Designing a small protein to bind an eIF4G3-like target

The site on this target, eukaryotic translation initiation factor 4 gamma 3-like from Euteleostomi, poses a problem of mixed chemistry. Its helices present hydrophobic side chains among charged ones, and a short strand offers backbone hydrogen bonds. A binder must cover the oily surface while accommodating polar groups that would otherwise be content in water. All structures and binding outcomes here are computed predictions, not measurements.

Target sequence: MADSSSFRVDTAVIKQRVPILLKYLDSDTEKELQALYALQASIVKLDQPPNLLRMFFDCLYDEEVISEDAFYKWESSKDPAEQNGKGVALKSVTAFFTWLREAEEESEDN

Starting binder, 81 residues: SISEPAKQVIKLFKENEGDKQVKKILKSSSSEEELKYKLLQYTDDMLESYIEDDEDGDDEDDDSFFRLALQILFFLFIIPN

Structure prediction before any mutation:
């Protein structure tokens, strides 16, 4: 019975929807933050499958749908309305944020 | 049978759009793949209608609709194993 803990992100469908996502988010960091909260809530509804949030973060970053500023704002946010599932979510994306910070350091050193 | 992410989408539509549209899509779909496609198309249409209305600059109800649309899209981006 592996199906309850075995979800993946459909990157092909995400790529097809990038234009409408960018239009909807309008390069607005606050709207991007709301998107991350929506994603957090969706993951909670699925009972926090392992790796699913990180897969989304990887894809949304790679496709430039969500900015670094929005990811950092989500990481540090203490909005009491958005704390449901936040602790588990933060632990699941520790590697993503470590990588993101290292990418900034490499860019500055060059 | 319908995957858990698709069940969440149907639940959200029923709570916000009513049962008729959801029942139409369910009855017209012969597979999970066809269901997902129709739900994606319906969500795309919903978002485009929302974007056109937002040109008025009034955003009182827009935040809750914005969050709903994004939640639906994120569920539809998930592949069950």

The binder meets the target with its first, third and fourth helices and a short C-terminal strand. Each round makes one replacement in the parent sequence, meaning the best design so far.

Round 1 changes D to W at position 44, in the binder's third helix. Scored against the parent sequence, its predicted binding is equivalent. The aspartate forms a salt bridge with target R17. Tryptophan gives that up and spreads over target R17, I20, L21 and Y24, while binder L40 and I51 lose contacts. The gains and losses may cancel, and D44 stays.

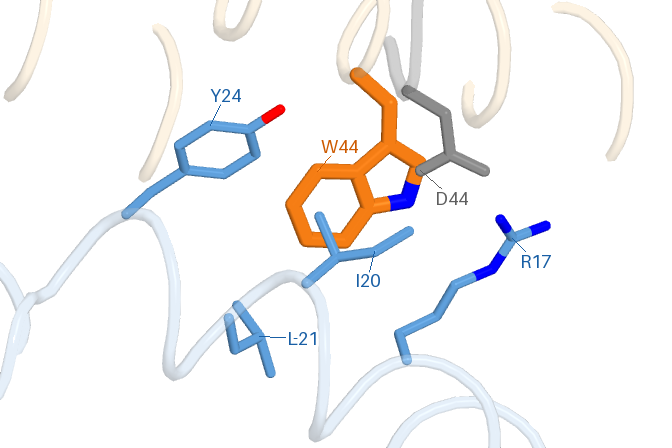
D to W at position 44 beside target R17, I20, L21 and Y24, with the old side chain gray, the new one orange and target residues blue. These views use one predicted model apiece and draw its polar contacts as dashes; a bond that most other predictions lack is treated as absent in the text.

Round 2 changes F to W at position 77, in the fourth helix. The modelled association is weaker than in the parent sequence. Both residues make a backbone hydrogen bond with target D10 and touch target V13, I14 and F56, but tryptophan trades R17 and L21 for L60. Binder K36 also loses its salt bridge to target D10. The larger ring probably fits this pocket less well, and F77 is retained.

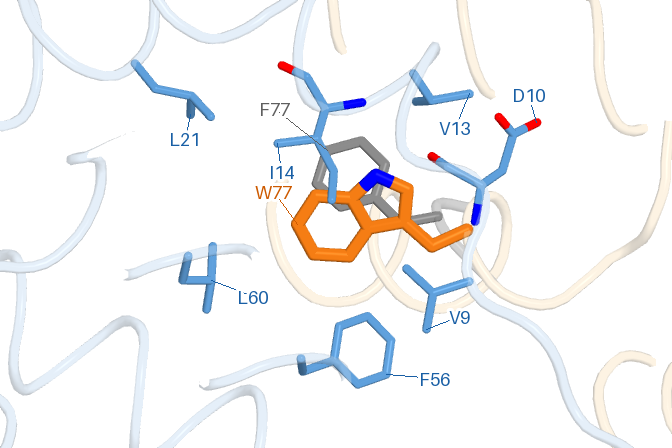
F to W at position 77, with target D10, V13, I14, L21, F56 and L60.

Round 3 introduces E to W at position 4, in the first helix, which is predicted to impair binding. Glutamate rests against target L46, whereas tryptophan finds no lasting contact, and binder F74 and N81 lose interactions too. Extra hydrophobic surface presumably earns nothing without a partner to bury it against. E4 stays.

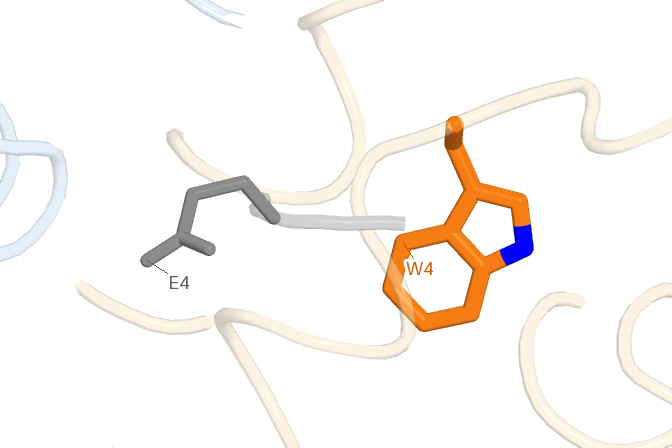
E to W at position 4, with the old binder laid onto the new pose and no target residue near enough to draw.

Round 4 changes L to M at position 73, in the fourth helix. Its computed binding is judged about equal to that of the parent sequence. Leucine only grazes target L21, and the longer methionine settles against it, but binder L40 loses target V13 and binder F74 loses target L60. The better reach brings no apparent net gain, so L73 remains.

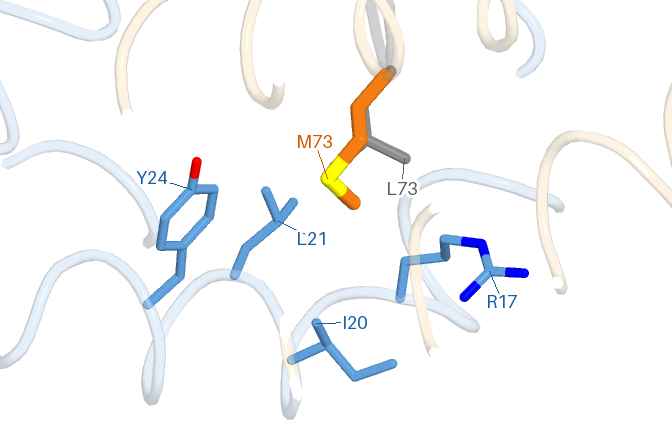
L to M at position 73, near target R17, I20, L21 and Y24.

Round 5 changes F to M at position 74, also in the fourth helix. Here the predicted association is far weaker. Phenylalanine sits among target A35, A38, L39, F56 and L60. With methionine, the binder cannot be placed reliably, so its new contacts are unknown. A broad, rigid ring may fill this hollow in a way that a flexible chain cannot. F74 is kept.

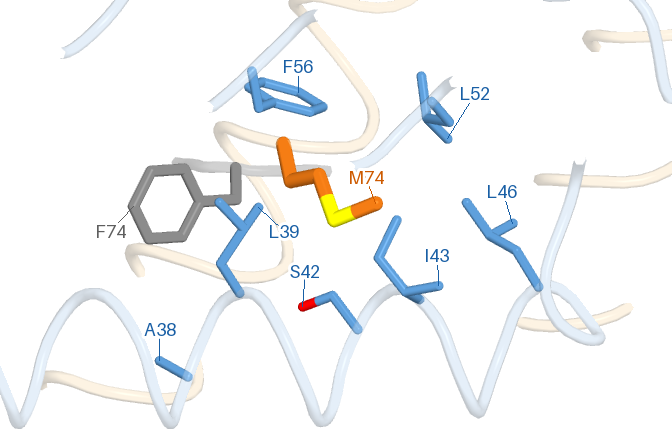
F to M at position 74, with target A38, L39, L46, L52 and F56.

Round 6 puts P to S at position 80 into the binder's strand, and is expected to impair binding. Proline lies against target F7, while serine holds no stable contact, and several contacts from the binder's helices also fade. Proline offers both a nonpolar ring and a constrained backbone, and losing either could explain the result. P80 stays.

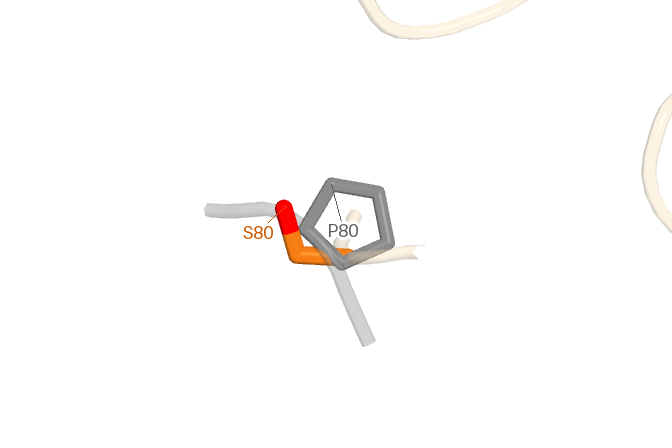
P to S at position 80, with the old binder laid onto the new pose and no target residue in drawing range.

Round 7 changes R to E at position 67, in the fourth helix. Its predicted binding is judged equivalent. Arginine hydrogen-bonds to target Q34, lies along Y37 and A38, and forms a salt bridge with target E82. Glutamate loses all this and puts like charge near E82, though binder Q71 gains a hydrogen bond to target K45. That may compensate, or water may screen these charges enough that they matter little. R67 remains.

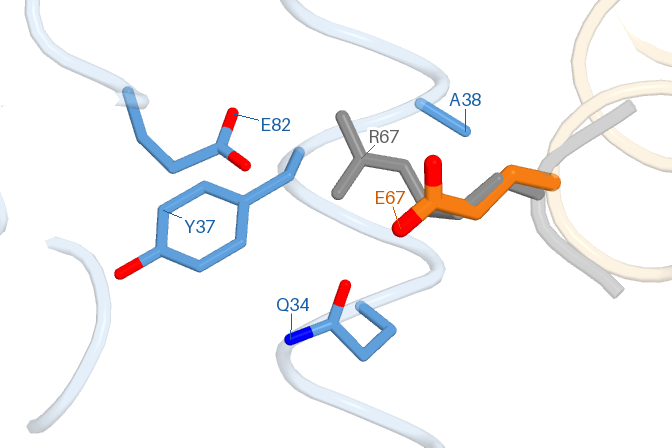
R to E at position 67, with target Q34, Y37, A38 and E82.

Round 8 changes F to K at position 75, in the fourth helix. The computed association is weaker than in the parent sequence. Phenylalanine covers target S42, K45 and L46, but lysine merely brushes S42. A positive charge is probably a poor match for a patch made of a leucine and another lysine. The replacement is dropped.

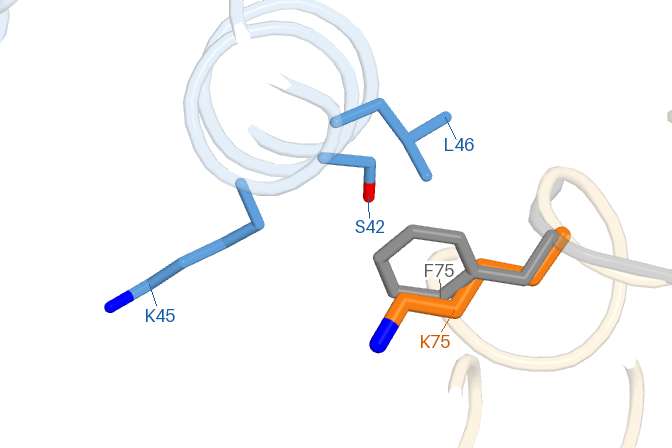
F to K at position 75, beside target S42, K45 and L46.

Round 9 introduces L to M at position 47, in the third helix, which greatly improves predicted binding. Both side chains lie against target I20 and Y24. Elsewhere, binder F66 gains a hydrogen bond involving backbone with target Y24, and binder F74 loses target L60. Unbranched methionine may let the surfaces settle together more comfortably, though the contacts hardly explain so large a gain. This variant becomes the parent sequence.

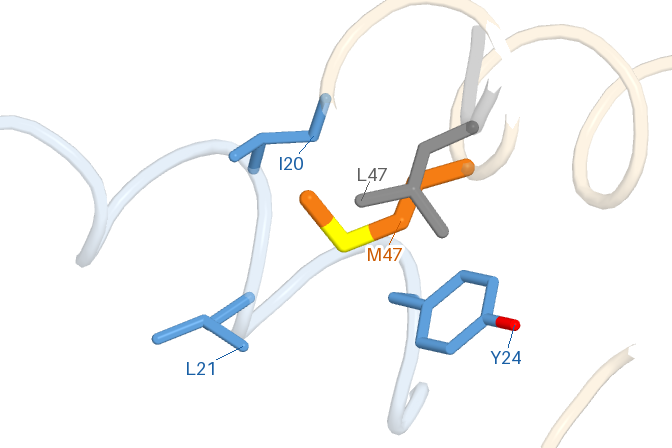
L to M at position 47, against target I20, L21 and Y24.

Round 10 changes F to L at position 75. Scored against the new parent sequence, its predicted binding is better. Leucine keeps target S42 and L46 but releases K45, which binder L12 now touches. Binder F74 regains target L60, and binder P80 adds a backbone hydrogen bond to target R8. Taken with the lysine result, this suggests that the position needs hydrophobic character, and that a smaller group helps its neighbours seat. L75 joins M47 in the parent sequence.

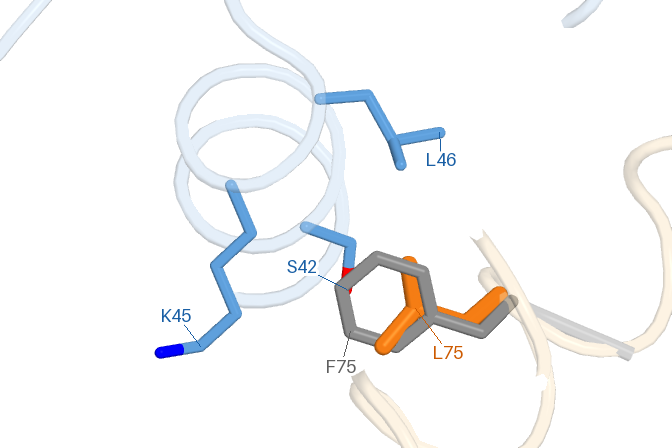
F to L at position 75, beside target S42, K45 and L46.

Round 11 changes D to N at position 44. The modelled association is as strong as in the parent sequence. Neutral asparagine gives up the salt bridge to target R17 and only skims R17 and I20, while binder L40 also leaves R17. As with tryptophan here, the salt bridge appears dispensable, perhaps because pairing charges barely repays the cost of stripping away their water. D44 stays.

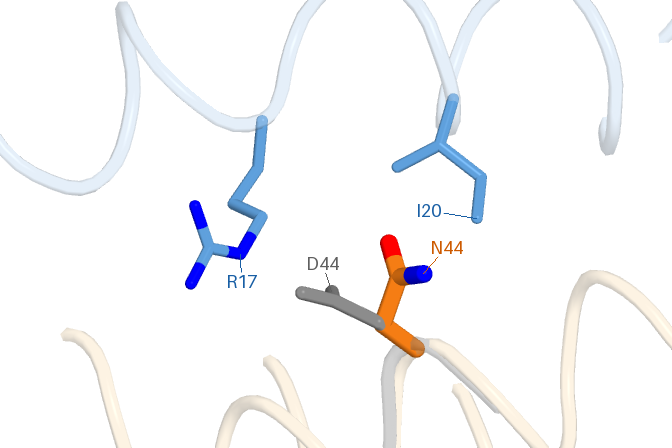
D to N at position 44, near target R17 and I20.

Round 12 puts I to E at position 78 into the strand, and is predicted to impair binding. Isoleucine nestles among target F7, L46, L52 and F56. Glutamate keeps the last three but loses F7, and binder P80 loses its hydrogen bond to target R8. Burying a carboxylate among nonpolar groups is the likely penalty, so I78 is retained.

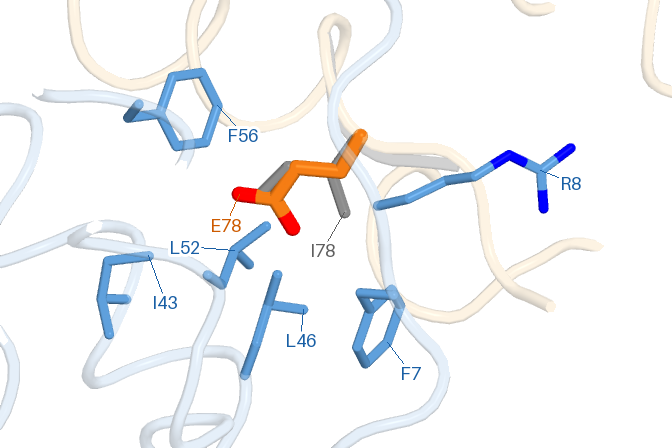
I to E at position 78, among target F7, L46, L52 and F56.

Round 13 changes I to V at position 79, the next strand residue. Its computed binding is judged equivalent. Both residues pair with the backbone of target R8 and touch R8 and D10. Both are also beta-branched, which suits a strand, so the extra carbon of isoleucine seems unimportant. The parent sequence is unchanged.

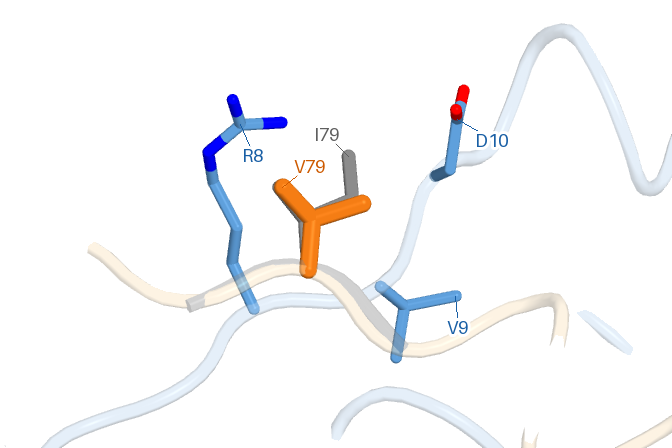
I to V at position 79, alongside target R8, V9 and D10.

Round 14 changes E to P at position 55, in the third helix. The predicted association is as strong as before. Neither residue keeps in touch with the target. Proline often disrupts helices, but any disturbance here does not appear to reach the interface. E55 stays.

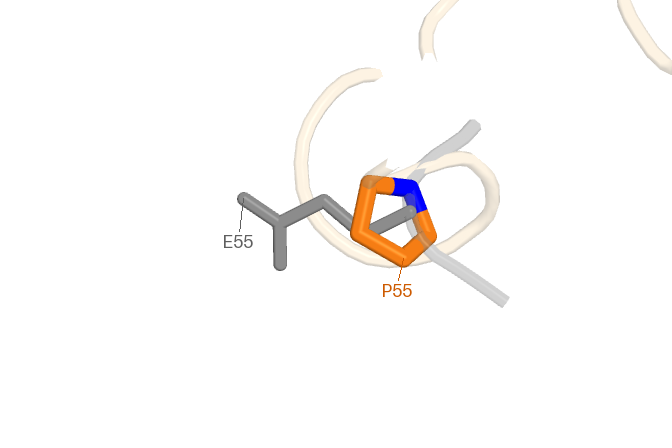
E to P at position 55, with no target residue near enough to draw.

Round 15 introduces Y to E at position 37 of the binder's third helix, with no expected effect on binding. Neither the ring nor the carboxylate engages the target, which probably explains why so large a chemical change passes unnoticed. The binder keeps Y37.

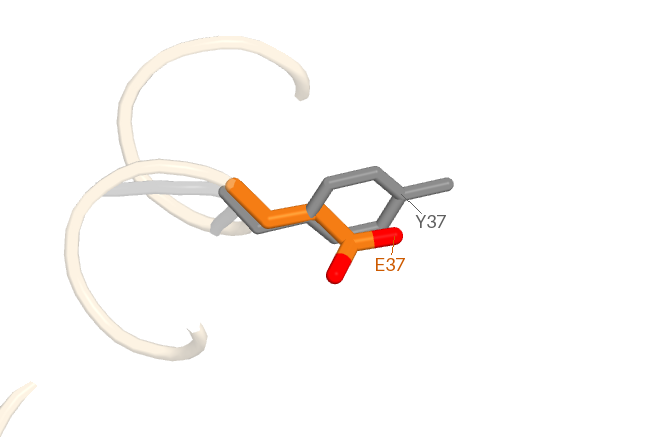
Y to E at position 37, with no target residue in drawing range.

Round 16 changes Q to Y at position 71, in the fourth helix. Against the parent sequence, its predicted binding is judged worse. Glutamine touches target A38 and A41, while tyrosine shifts to A41, S42 and K45. A hydrogen bond involving backbone persists with target S42. The ring may be too bulky to lie close to A38, although the contacts do not settle the cause. Q71 remains.

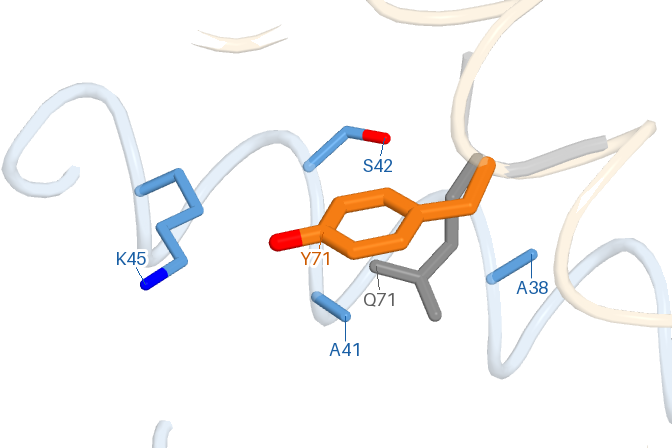
Q to Y at position 71, with target A38, A41, S42 and K45.

Round 17 changes L to W at position 40, in the third helix. The modelled association is far weaker than in the parent sequence. Tryptophan touches target V13 and R17 just as leucine does, but binder K36 loses its salt bridge to target D10, and binder M47 and E48 lose target I20. Because these losses run along one helix, the large ring plausibly props that helix away from the target. L40 is kept.

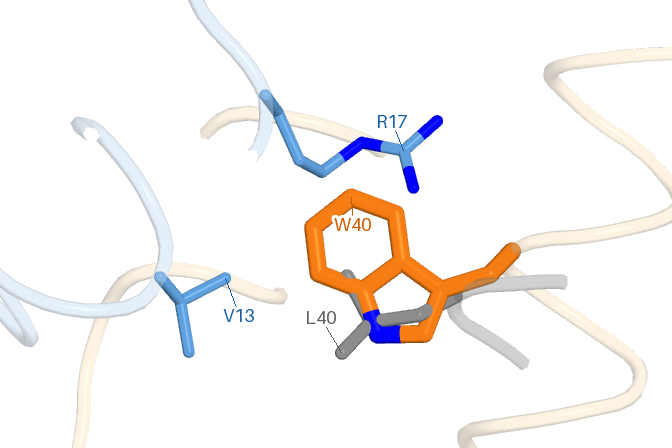
L to W at position 40, against target V13 and R17.

Round 18 introduces E to K at position 48, in the third helix, and leaves predicted binding about the same. Either side chain touches target I20, probably through its hydrocarbon stem, which would leave the charged tip in water and make its sign unimportant. E48 stays.

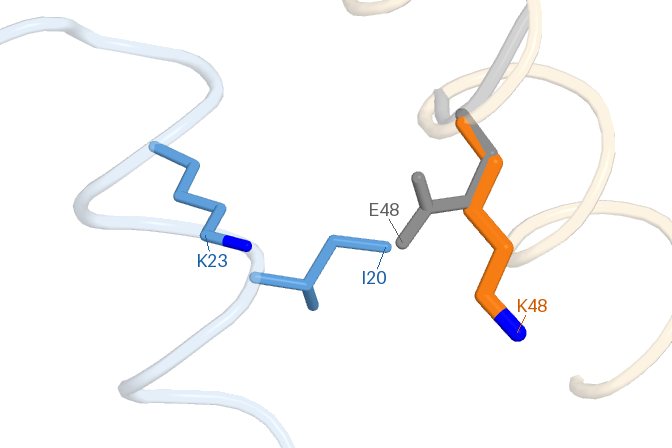
E to K at position 48, near target I20 and K23.

The best design overall carries two replacements, L to M at position 47 and F to L at position 75. It is predicted to bind far better than the starting binder, and its interface is modelled with confidence.

Final sequence: SISEPAKQVIKLFKENEGDKQVKKILKSSSSEEELKYKLLQYTDDMMESYIEDDEDGDDEDDDSFFRLALQILFLLFIIPN

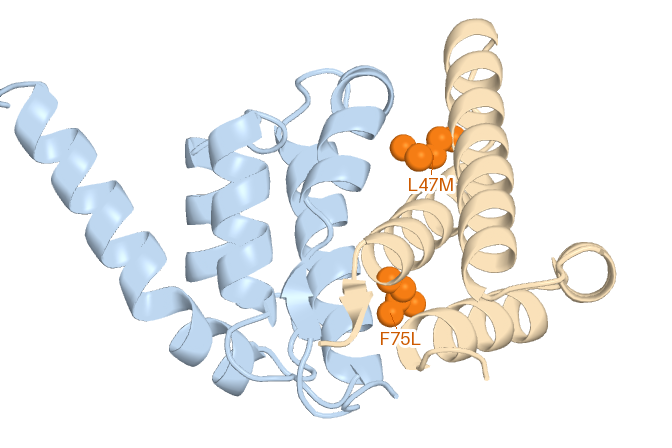
The whole final complex, with the target pale blue, the binder pale orange and the side chains that differ from the start as orange spheres.

For this target, the predictions favor well-fitted hydrophobic side chains at the centre of the interface. Binder F74, F77 and I78 gather around target F56, with phenylalanine preferred to methionine at 74 and to tryptophan at 77, and charge disfavored at 78. Position 75 does best with leucine against target L46, and position 47 with methionine against target I20, L21 and Y24. The strand pairs with target R8, accepting isoleucine or valine at 79 and preferring proline to serine at 80. The salt bridges from binder positions 44 and 67, and the charge at 48, appear negotiable. The predictions argue against lysine at 75 and against large aromatic replacements at 4, 40 and 71.